The target was a bacterial bis(5'-nucleosyl)-tetraphosphatase (symmetrical).

Target sequence: MATYVIGDVHGCVRTLEALVASFGHDPTIDRLWFTGDLVNRGPGSLEVLRWVRGLGERATAVLGNHDLHLLSVSLGVRAARRKDTFQPILAAPDRDELLDWLRQRPVMVRDDDWLLVHAGLRPDWSVARAEQLARDAERALRDAPIQILRQMYREGESPAPVARALRILVSIRTCDSRGVPDFSYTGPPGDAPGRLRPWYEFRSADDVRIVFGHWAALGLHLDRVIGLDTGCAWGGKLTAMRLDDEQIFQVPRIDA

Starting nanobody, numbered sequentially along the chain: EVQLVESGGGVVQPGGSLRLSCAASGFTFDDEAAYWYRQAAGIERELIAAIIIGDKAFYVDSVKGRFTISRDNSENTMYLQMNSLRAEDTGLYYCARDRQVKVGRYKVLIEIWGQGTLVTVSS

Computed backbone of the complex, before any changes:
Amino acid sequence: MATYVIGDVHGCVRTLEALVASFGHDPTIDRLWFTGDLVNRGPGSLEVLRWVRGLGERATAVLGNHDLHLLSVSLGVRAARRKDTFQPILAAPDRDELLDWLRQRPVMVRDDDWLLVHAGLRPDWSVARAEQLARDAERALRDAPIQILRQMYREGESPAPVARALRILVSIRTCDSRGVPDFSYTGPPGDAPGRLRPWYEFRSADDVRIVFGHWAALGLHLDRVIGLDTGCAWGGKLTAMRLDDEQIFQVPRIDA
Amino acid sequence: EVQLVESGGGVVQPGGSLRLSCAASGFTFDDEAAYWYRQAAGIERELIAAIIIGDKAFYVDSVKGRFTISRDNSENTMYLQMNSLRAEDTGLYYCARDRQVKVGRYKVLIEIWGQGTLVTVSS
């Protein structure tokens, strides 16, 4: 039995199938973790949701910002955007089961010294604090999803601490030296304006290995923290890491 | 030295067939993934087929059912059989394969590339 962490799939179901075949995936014994953003941009968002849900307990996915956007559209909190590609989910006969399943996904997963999150952590959060905020966000998504999503998507900084935390956990890339996140810069770390730096550069060493996606322009990052979003949504590659021996697997995007 | 060399390109009429070869030297085609890409004029290079561990093959929609990727480890060669060729299949065809390298404690794949072979489909 091995555990594989897979970067942002973004509806690239054919690429996902090729990737898991490349490491000999056995769905009866292996465990898959996903960094989130299962949907949107690629053409197979419905198929990816069905594929991941179909693995049952052998797959765990954290929620990414595109997954939350889908939930927000389905709940009337946000309008669909021109570039969205998840409309087949909203029209599917099993939409309610899939969306309910998706809403119940974790924001953060911990196993031993591995920690999985979609985007990252605020630099000044202890791991314990970040885990508590993630559990609070998960509870809010279960109990009051419209409220937390409205608070997270409001213009400006939300006064609600859990909504602010959720946005950071799913959207952070850079921050200033005080740990204040910037949500507008999406380019490579080396081109970030002035004082902005990757969130992980301001953190002290953690006792856990943090694995994340979200930041396609960072690409494969293999240091104190592990970034696995290699731009599948943008014609790049889909990446997995086997946790047992830290081997990287990649396939180029196959989906149209 | 590690090299991939494509051959088998040429001019063919629509509906015709070609078989491309990718010969490896300085290493062996074995368990690692290998790919065919094509590049039409003025367009970014695109993946068209992959062959991965266990000889499982994957194809993009535009070639599925018409092209077949395969490899022969005894000849250290990968192939692309192209049938029912269309004008839109015209382009420079590259083979590529993954090679494992170490980056610190991690085992990472990089791609190595051939020089390409030209396929022209015109009447």
């Amino acid at each position: 039995m091995a555990t594989y962490v897979i970067g942002d799939v973004h509806g690239c179901v054919r690429t996902l199938e090729a990737l898991v075949a490349s490491f000999g995936h056995d769905p009866t014994i292996d465990r898959l973790w996903f960094t989130g953003d299962l949907v949107n941009r690629g053409p197979g968002s419905l198929e990816v949701l069905r594929w991941v849900r179909g693995l049952g307990e052998r797959a765990t996915a954290v929620l990414g910002n595109h997954d939350l956007h889908l939930l927000s559209v389905s709940l009337g909190v946000r309008a669909a955007r021109r570039k969205d590609t998840f409309q087949p989910i909203l029209a599917a006969p099993d939409r309610d089961e899939l969306l309910d399943w998706l809403r119940q996904r974790p924001v953060m997963v911990r196993d031993d010294d591995w920690l999985l999150v979609h985007a990252g952590l605020r630099p000044d959060w202890s791991v314990a604090r970040a885990e508590q905020l993630a559990r609070d966000a998960e509870r809010a998504l279960r109990d009051a999803p419209i409220q937390i999503l409205r608070q997270m998507y409001r213009e400006g900084e939300s006064p609600a601490p859990v909504a602010r935390a959720l946005r950071i956990l799913v959207s952070i890339r850079t921050c200033d030296s005080r740990g204040v996140p910037d949500f507008s810069y999406t380019g490579p770390p080396g081109d970030a304006p002035g004082r902005l730096r990757p969130w992980y550069e301001f953190r002290s060493a953690d006792d856990v290995r943090i694995v994340f996606g979200h930041w396609a322009a960072l690409g494969l990052h293999l240091d104190r923290v592990i970034g696995l979003d290699t731009g599948c949504a943008w014609g790049g590659k889909l990446t997995a890491m086997r946790l047992d021996d830290e081997q990287i697997f990649q396939v180029p995007r196959i989906d149209a | 030295e590690v090299q991939l060399v494509e051959s088998g390109g040429g001019v063919v009429q629509p509906g015709g067939s070609l078989r491309l070869s990718c010969a490896a030297s300085g290493f062996t085609f074995d368990d690692e993934a290998a790919y065919w890409y094509r590049q039409a004029a003025g367009i970014e290079r695109e993946l068209i087929a992959a062959i991965i561990i266990g000889d499982k093959a994957f194809y993009v929609d535009s070639v599925k059912g018409r092209f077949t990727i395969s490899r022969d480890n005894s000849e250290n060669t990968m192939y692309l059989q192209m049938n029912s060729l269309r004008a839109e299949d015209t382009g420079l065809y590259y083979c590529a394969r993954d090679r494992q390298v170490k980056v610190g404690r991690y085992k990472v794949l990089i791609e190595i590339w051939g020089q390409g072979t030209l396929v022209t489909v015109s009447s």

All structures and changes in binding described here were computed from models of the interface, and none was measured.

## I52F and Y106H

The binder with I52F and Y106H was predicted to fall far short of the starting design. In CDR3, Tyr106 had lain against target Leu222, Ile226, Met241 and Glu246, hydrogen-bonding to Arg209 and the Asp223 backbone. The smaller histidine bonded to Glu246 but kept only Leu222 of the other partners. In CDR2, Phe52 added target Ala18 and Val251 to isoleucine's contacts with Ala21 and Ser22. Losing the tyrosine's reach was a plausible cause, although neither mutation was tested alone.

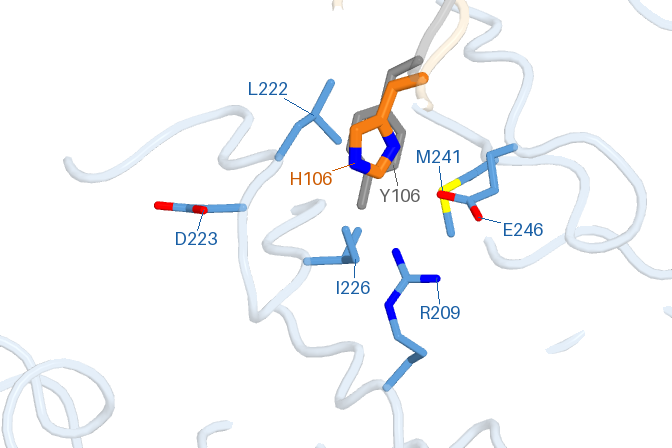
Y106H beside target Arg209, Leu222, Asp223, Ile226, Met241 and Glu246, with the old side chain gray, the new one orange and target residues blue. Dashes in these pictures mark polar contacts in a single prediction; some don't hold up in repeat predictions, and the text doesn't count them.

## F58Y and Y106K

The main effect of F58Y with Y106K was to weaken the predicted interaction greatly relative to the start. Binder Phe58 had rested on target Glu17, Ala18 and Ala21, all helical, and on Ile254. The variant could not be placed reliably, so its contacts were unknown. Lysine at binder position 106 removed an aromatic ring and may have brought an unwelcome positive charge toward target Arg209.

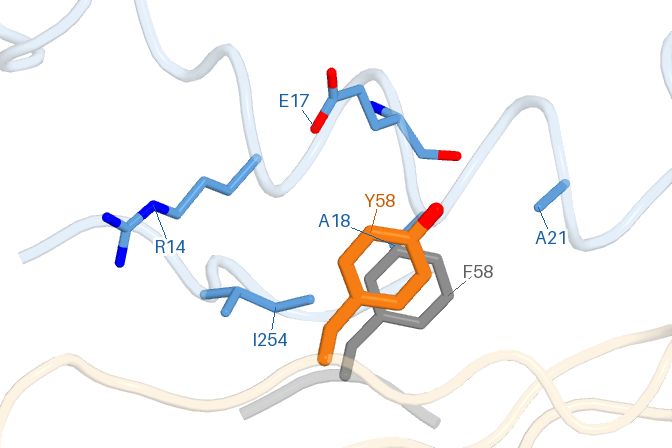
F58Y with target Arg14, Glu17, Ala18, Ala21 and Ile254.

## F58I and Y106H

Modeling suggested that, upon F58I and Y106H, the binder lost much of its starting affinity. No dependable binding geometry emerged. Both original rings had spanned several target residues, which smaller replacements might have struggled to cover. Every variant lacking Tyr106 had fared badly, though always with a second mutation present.

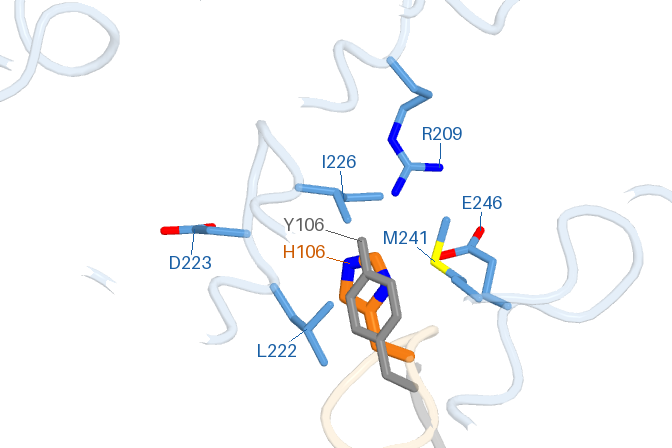
Y106H among target Arg209, Leu222, Asp223, Ile226, Met241 and Glu246.

## Y35K and K56F

When the binder carried Y35K and K56F, its predicted affinity fell far below that of the start. Tyr35 in CDR1 had packed against target Pro252, whereas binder Lys56 had only grazed target Ala21. The new complex was too uncertain to interpret. Aromatic rings pair well with proline, so putting a charge in place of Tyr35 was the likelier liability.

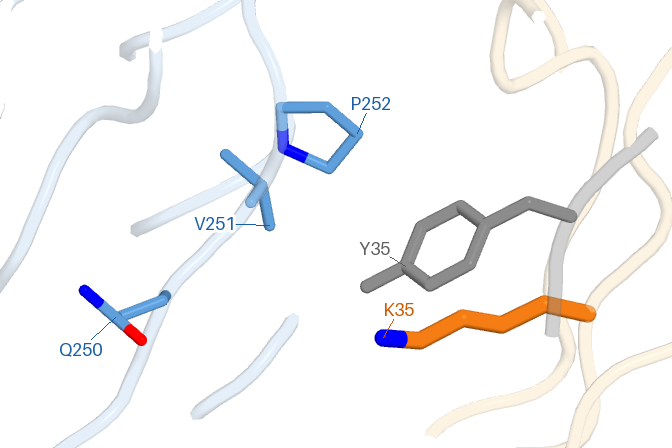
Y35K with target Gln250, Val251 and Pro252.

## D98Q and K107L

The mutant with D98Q and K107L looked, in the model, like a step backward from the start. Binder Gln98 gained a hydrogen bond to the target's Gln250 backbone, and binder Leu109 met target Phe249. Leu107 preserved lysine's packing against target Gln247 and its backbone bond with Ile248, but lost the salt bridge to Asp245. That loss may have outweighed the gains. The starting design remained the current lead.

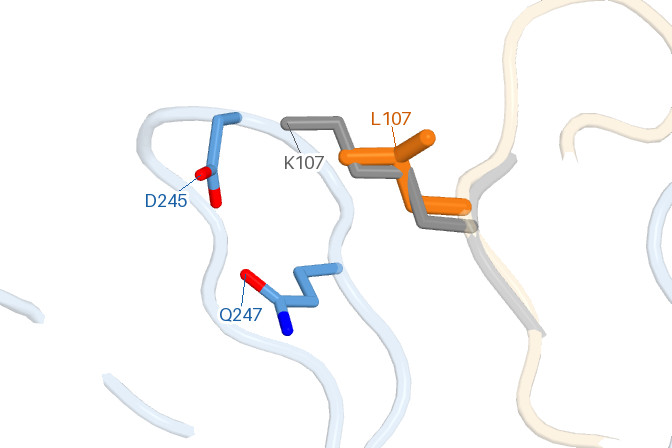
K107L with target Asp245 and Gln247.

## K107F and V108I

The binder with K107F and V108I was predicted to underperform the current lead by a wide margin. Phenylalanine could not reproduce the salt bridge to target Asp245, and isoleucine added bulk where binder Val108 had lightly brushed target Leu220, Leu222 and Ile248. Without a trustworthy structure, the cause remained open.

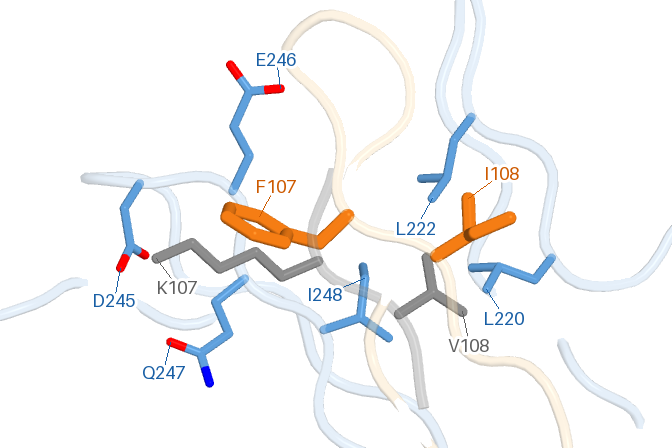
K107F and V108I with target Leu220, Leu222 and Asp245 through Ile248.

## Q100R and K107R

The notable thing about Q100R with K107R was that the pair strengthened the predicted interaction. Binder Gln100 had hydrogen-bonded to target Gln247; Arg100 packed against that residue and bonded to the Ile248 backbone. Binder Arg107 kept lysine's contacts and added hydrogen bonds to target Gln247 and the Glu246 backbone, despite approaching the like charge of Arg242. Nearby, binder Val108 settled against target Ile248, and binder Leu109 against target Phe249 and Gln250.

Together, the arginines appeared to fit CDR3 more closely along this target strand. Both were carried forward in the current lead.

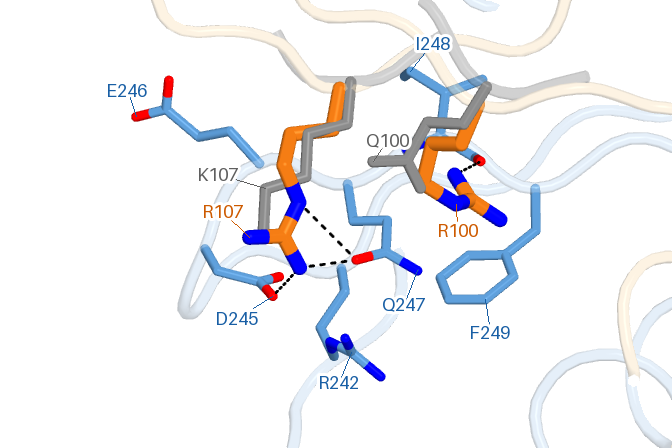
K107R and Q100R with target Arg242 and Asp245 through Phe249.

## I52L and R100M

Modeling suggested that I52L and R100M cost the current lead a great deal of affinity. Met100 made no persistent contact where arginine had engaged target Gln247 and Ile248, and binder Leu109 parted from target Gln250. Leu52 kept target Ser22 but exchanged Ala21 for Ala18. Either a looser hold on the strand or leucine's different branching against the helix could have been responsible.

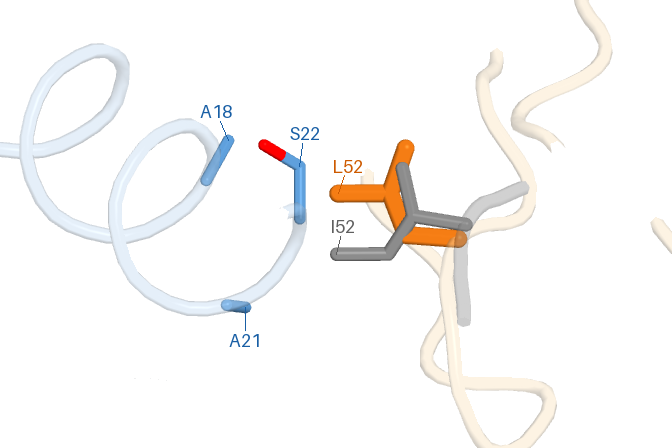
I52L with target Ala18, Ala21 and Ser22.

## F58V and R100F

With F58V and R100F in place, computed affinity dropped far below that of the current lead, and the model found no convincing arrangement of the partners. Valine was probably too short to bridge the target helix and Ile254 as Phe58 had. Phenylalanine at binder position 100 also lacked a side-chain donor for the backbone of target Ile248.

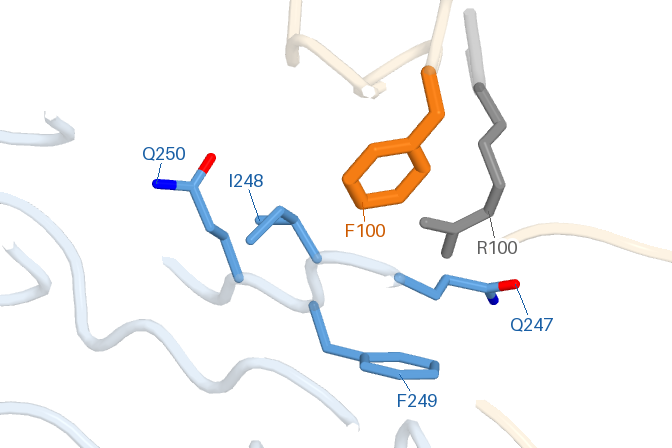
R100F, laid onto the earlier design's pose, with target Gln247 through Gln250.

## I53R and L109P

The mutant with I53R and L109P looked like an improvement in predicted binding over the current lead. Arg53 retained isoleucine's packing against target Ser22 and extended to Gly24. Pro109 kept target Phe249 and Gln250 and added Ile248, and its ring may have restrained CDR3 in a suitable shape.

Elsewhere, binder Ile52 gained target Ala18 while binder Phe58 lost target Ala21. The binder's Tyr106 and Arg107 also gave up bonds to the target backbone at Asp223 and Glu246, respectively. These mixed changes did not fully explain the gain. Both mutations entered the current lead.

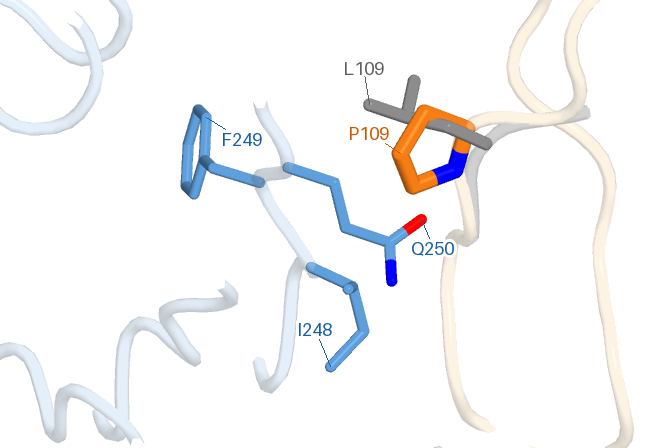
L109P with target Ile248, Phe249 and Gln250.

## A33P and I52V

The binder with A33P and I52V was predicted to outbind the current lead. Ala33 had made no lasting contact, and Pro33 only skimmed target Ser22. Val52 held target Ala21 and Ser22 but released Ala18, while binder Phe58 regained target Ala21. A smaller, still beta-branched residue may have seated CDR2 better, or proline may have steadied CDR1; the contacts did not settle the matter. This variant became the current lead.

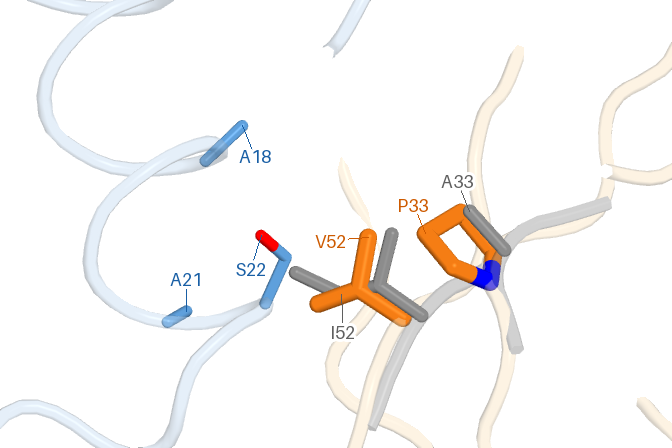
I52V and A33P with target Ala18, Ala21 and Ser22.

## R53T and R100H

The net effect of R53T and R100H was to leave the predicted interaction about where it stood. Thr53 gave up target Gly24 but added a hydrogen bond to the Ser22 backbone. His100 lost target Phe249, kept the bond to the Ile248 backbone and formed another with Gln247. Binder residues 108 and 109 shed some packing as Arg107 gained some. The exchanges apparently balanced, and neither mutation was kept.

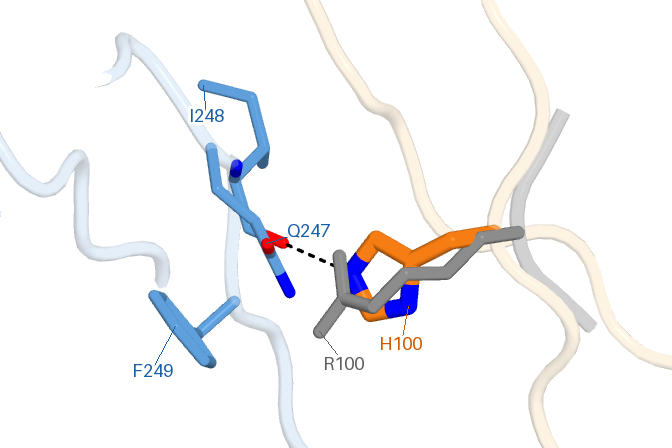
R100H with target Gln247, Ile248 and Phe249.

## P33S and E111A

Modeling suggested that, upon P33S and E111A, the binder roughly retained the current lead's affinity. Ser33, like proline, made only glancing contact with target Ser22. Ala111 abolished the salt bridge to target Lys237. Unless the effects offset each other, neither that bridge nor the proline's rigidity contributed much. The current lead was unchanged.

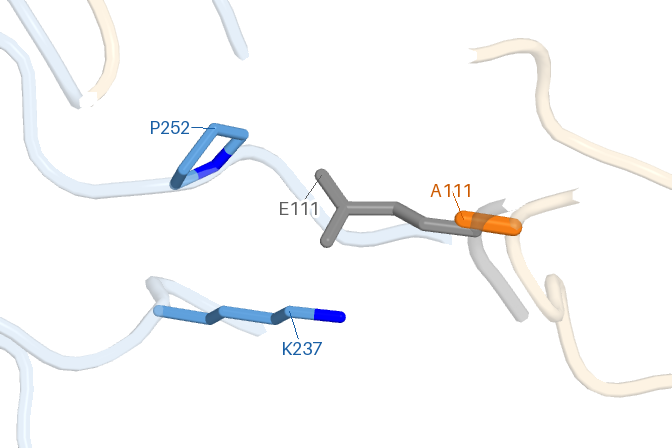
E111A with target Lys237 and Pro252.

## R100S and E111D

When the binder carried R100S and E111D, its expected affinity held about steady against the current lead. Asp111 preserved the salt bridge to target Lys237. Ser100 lost arginine's hold on the strand, scarcely reaching target Gln247, and binder Val108 left target Ile248. However, binder Tyr35 and Arg107 gained bonds to the target backbone at Gln250 and Glu246, respectively, perhaps in compensation. Arg100 was thus replaceable in this setting, but the mutations were not adopted.

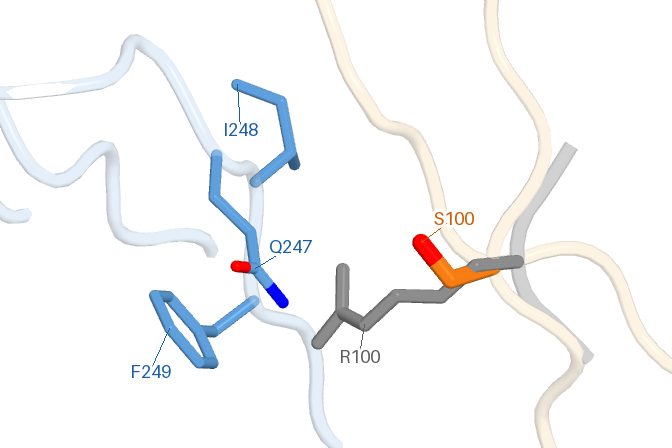
R100S with target Gln247, Ile248 and Phe249.

## What the predictions favored

The best design combined A33P, I52V, I53R, Q100R, K107R and L109P. It was predicted to bind far better than the start, through a confidently modeled interface.

Final sequence: EVQLVESGGGVVQPGGSLRLSCAASGFTFDDEPAYWYRQAAGIERELIAAIVRGDKAFYVDSVKGRFTISRDNSENTMYLQMNSLRAEDTGLYYCARDRRVKVGRYRVPIEIWGQGTLVTVSS

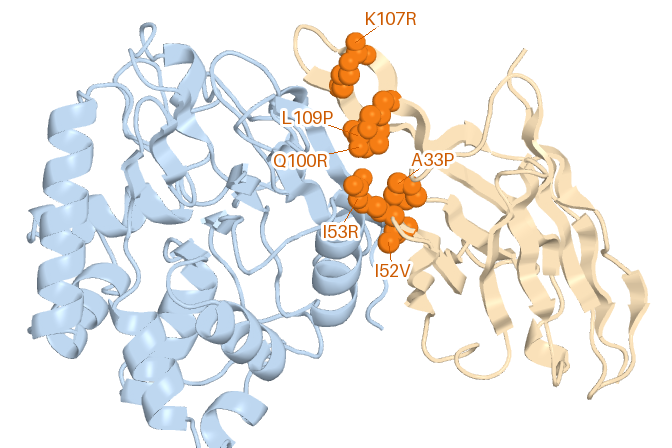
The final complex, with the target pale blue, the binder pale orange and side chains that differ from the start as orange spheres.

Because mutations came in pairs, preferences at single positions remained inferences. The predictions favored keeping three binder aromatics: Tyr35 against target Pro252, Phe58 between the target helix and Ile254, and Tyr106 against target Leu222 and Met241, bonded to Arg209. Facing target Ala21 and Ser22, they favored a compact, beta-branched residue at binder position 52, with arginine or threonine beside it at 53.

Along the target strand from Glu246 to Gln250, they favored a binder with proline at 109, a positive residue at 107 whose backbone paired with target Ile248, and a polar residue at 100, where arginine, histidine and serine all served. Binder positions 33 and 111 were permissive. The changes to avoid were replacing the three aromatics, placing leucine or phenylalanine at 52, and putting hydrophobic side chains at 100 or 107.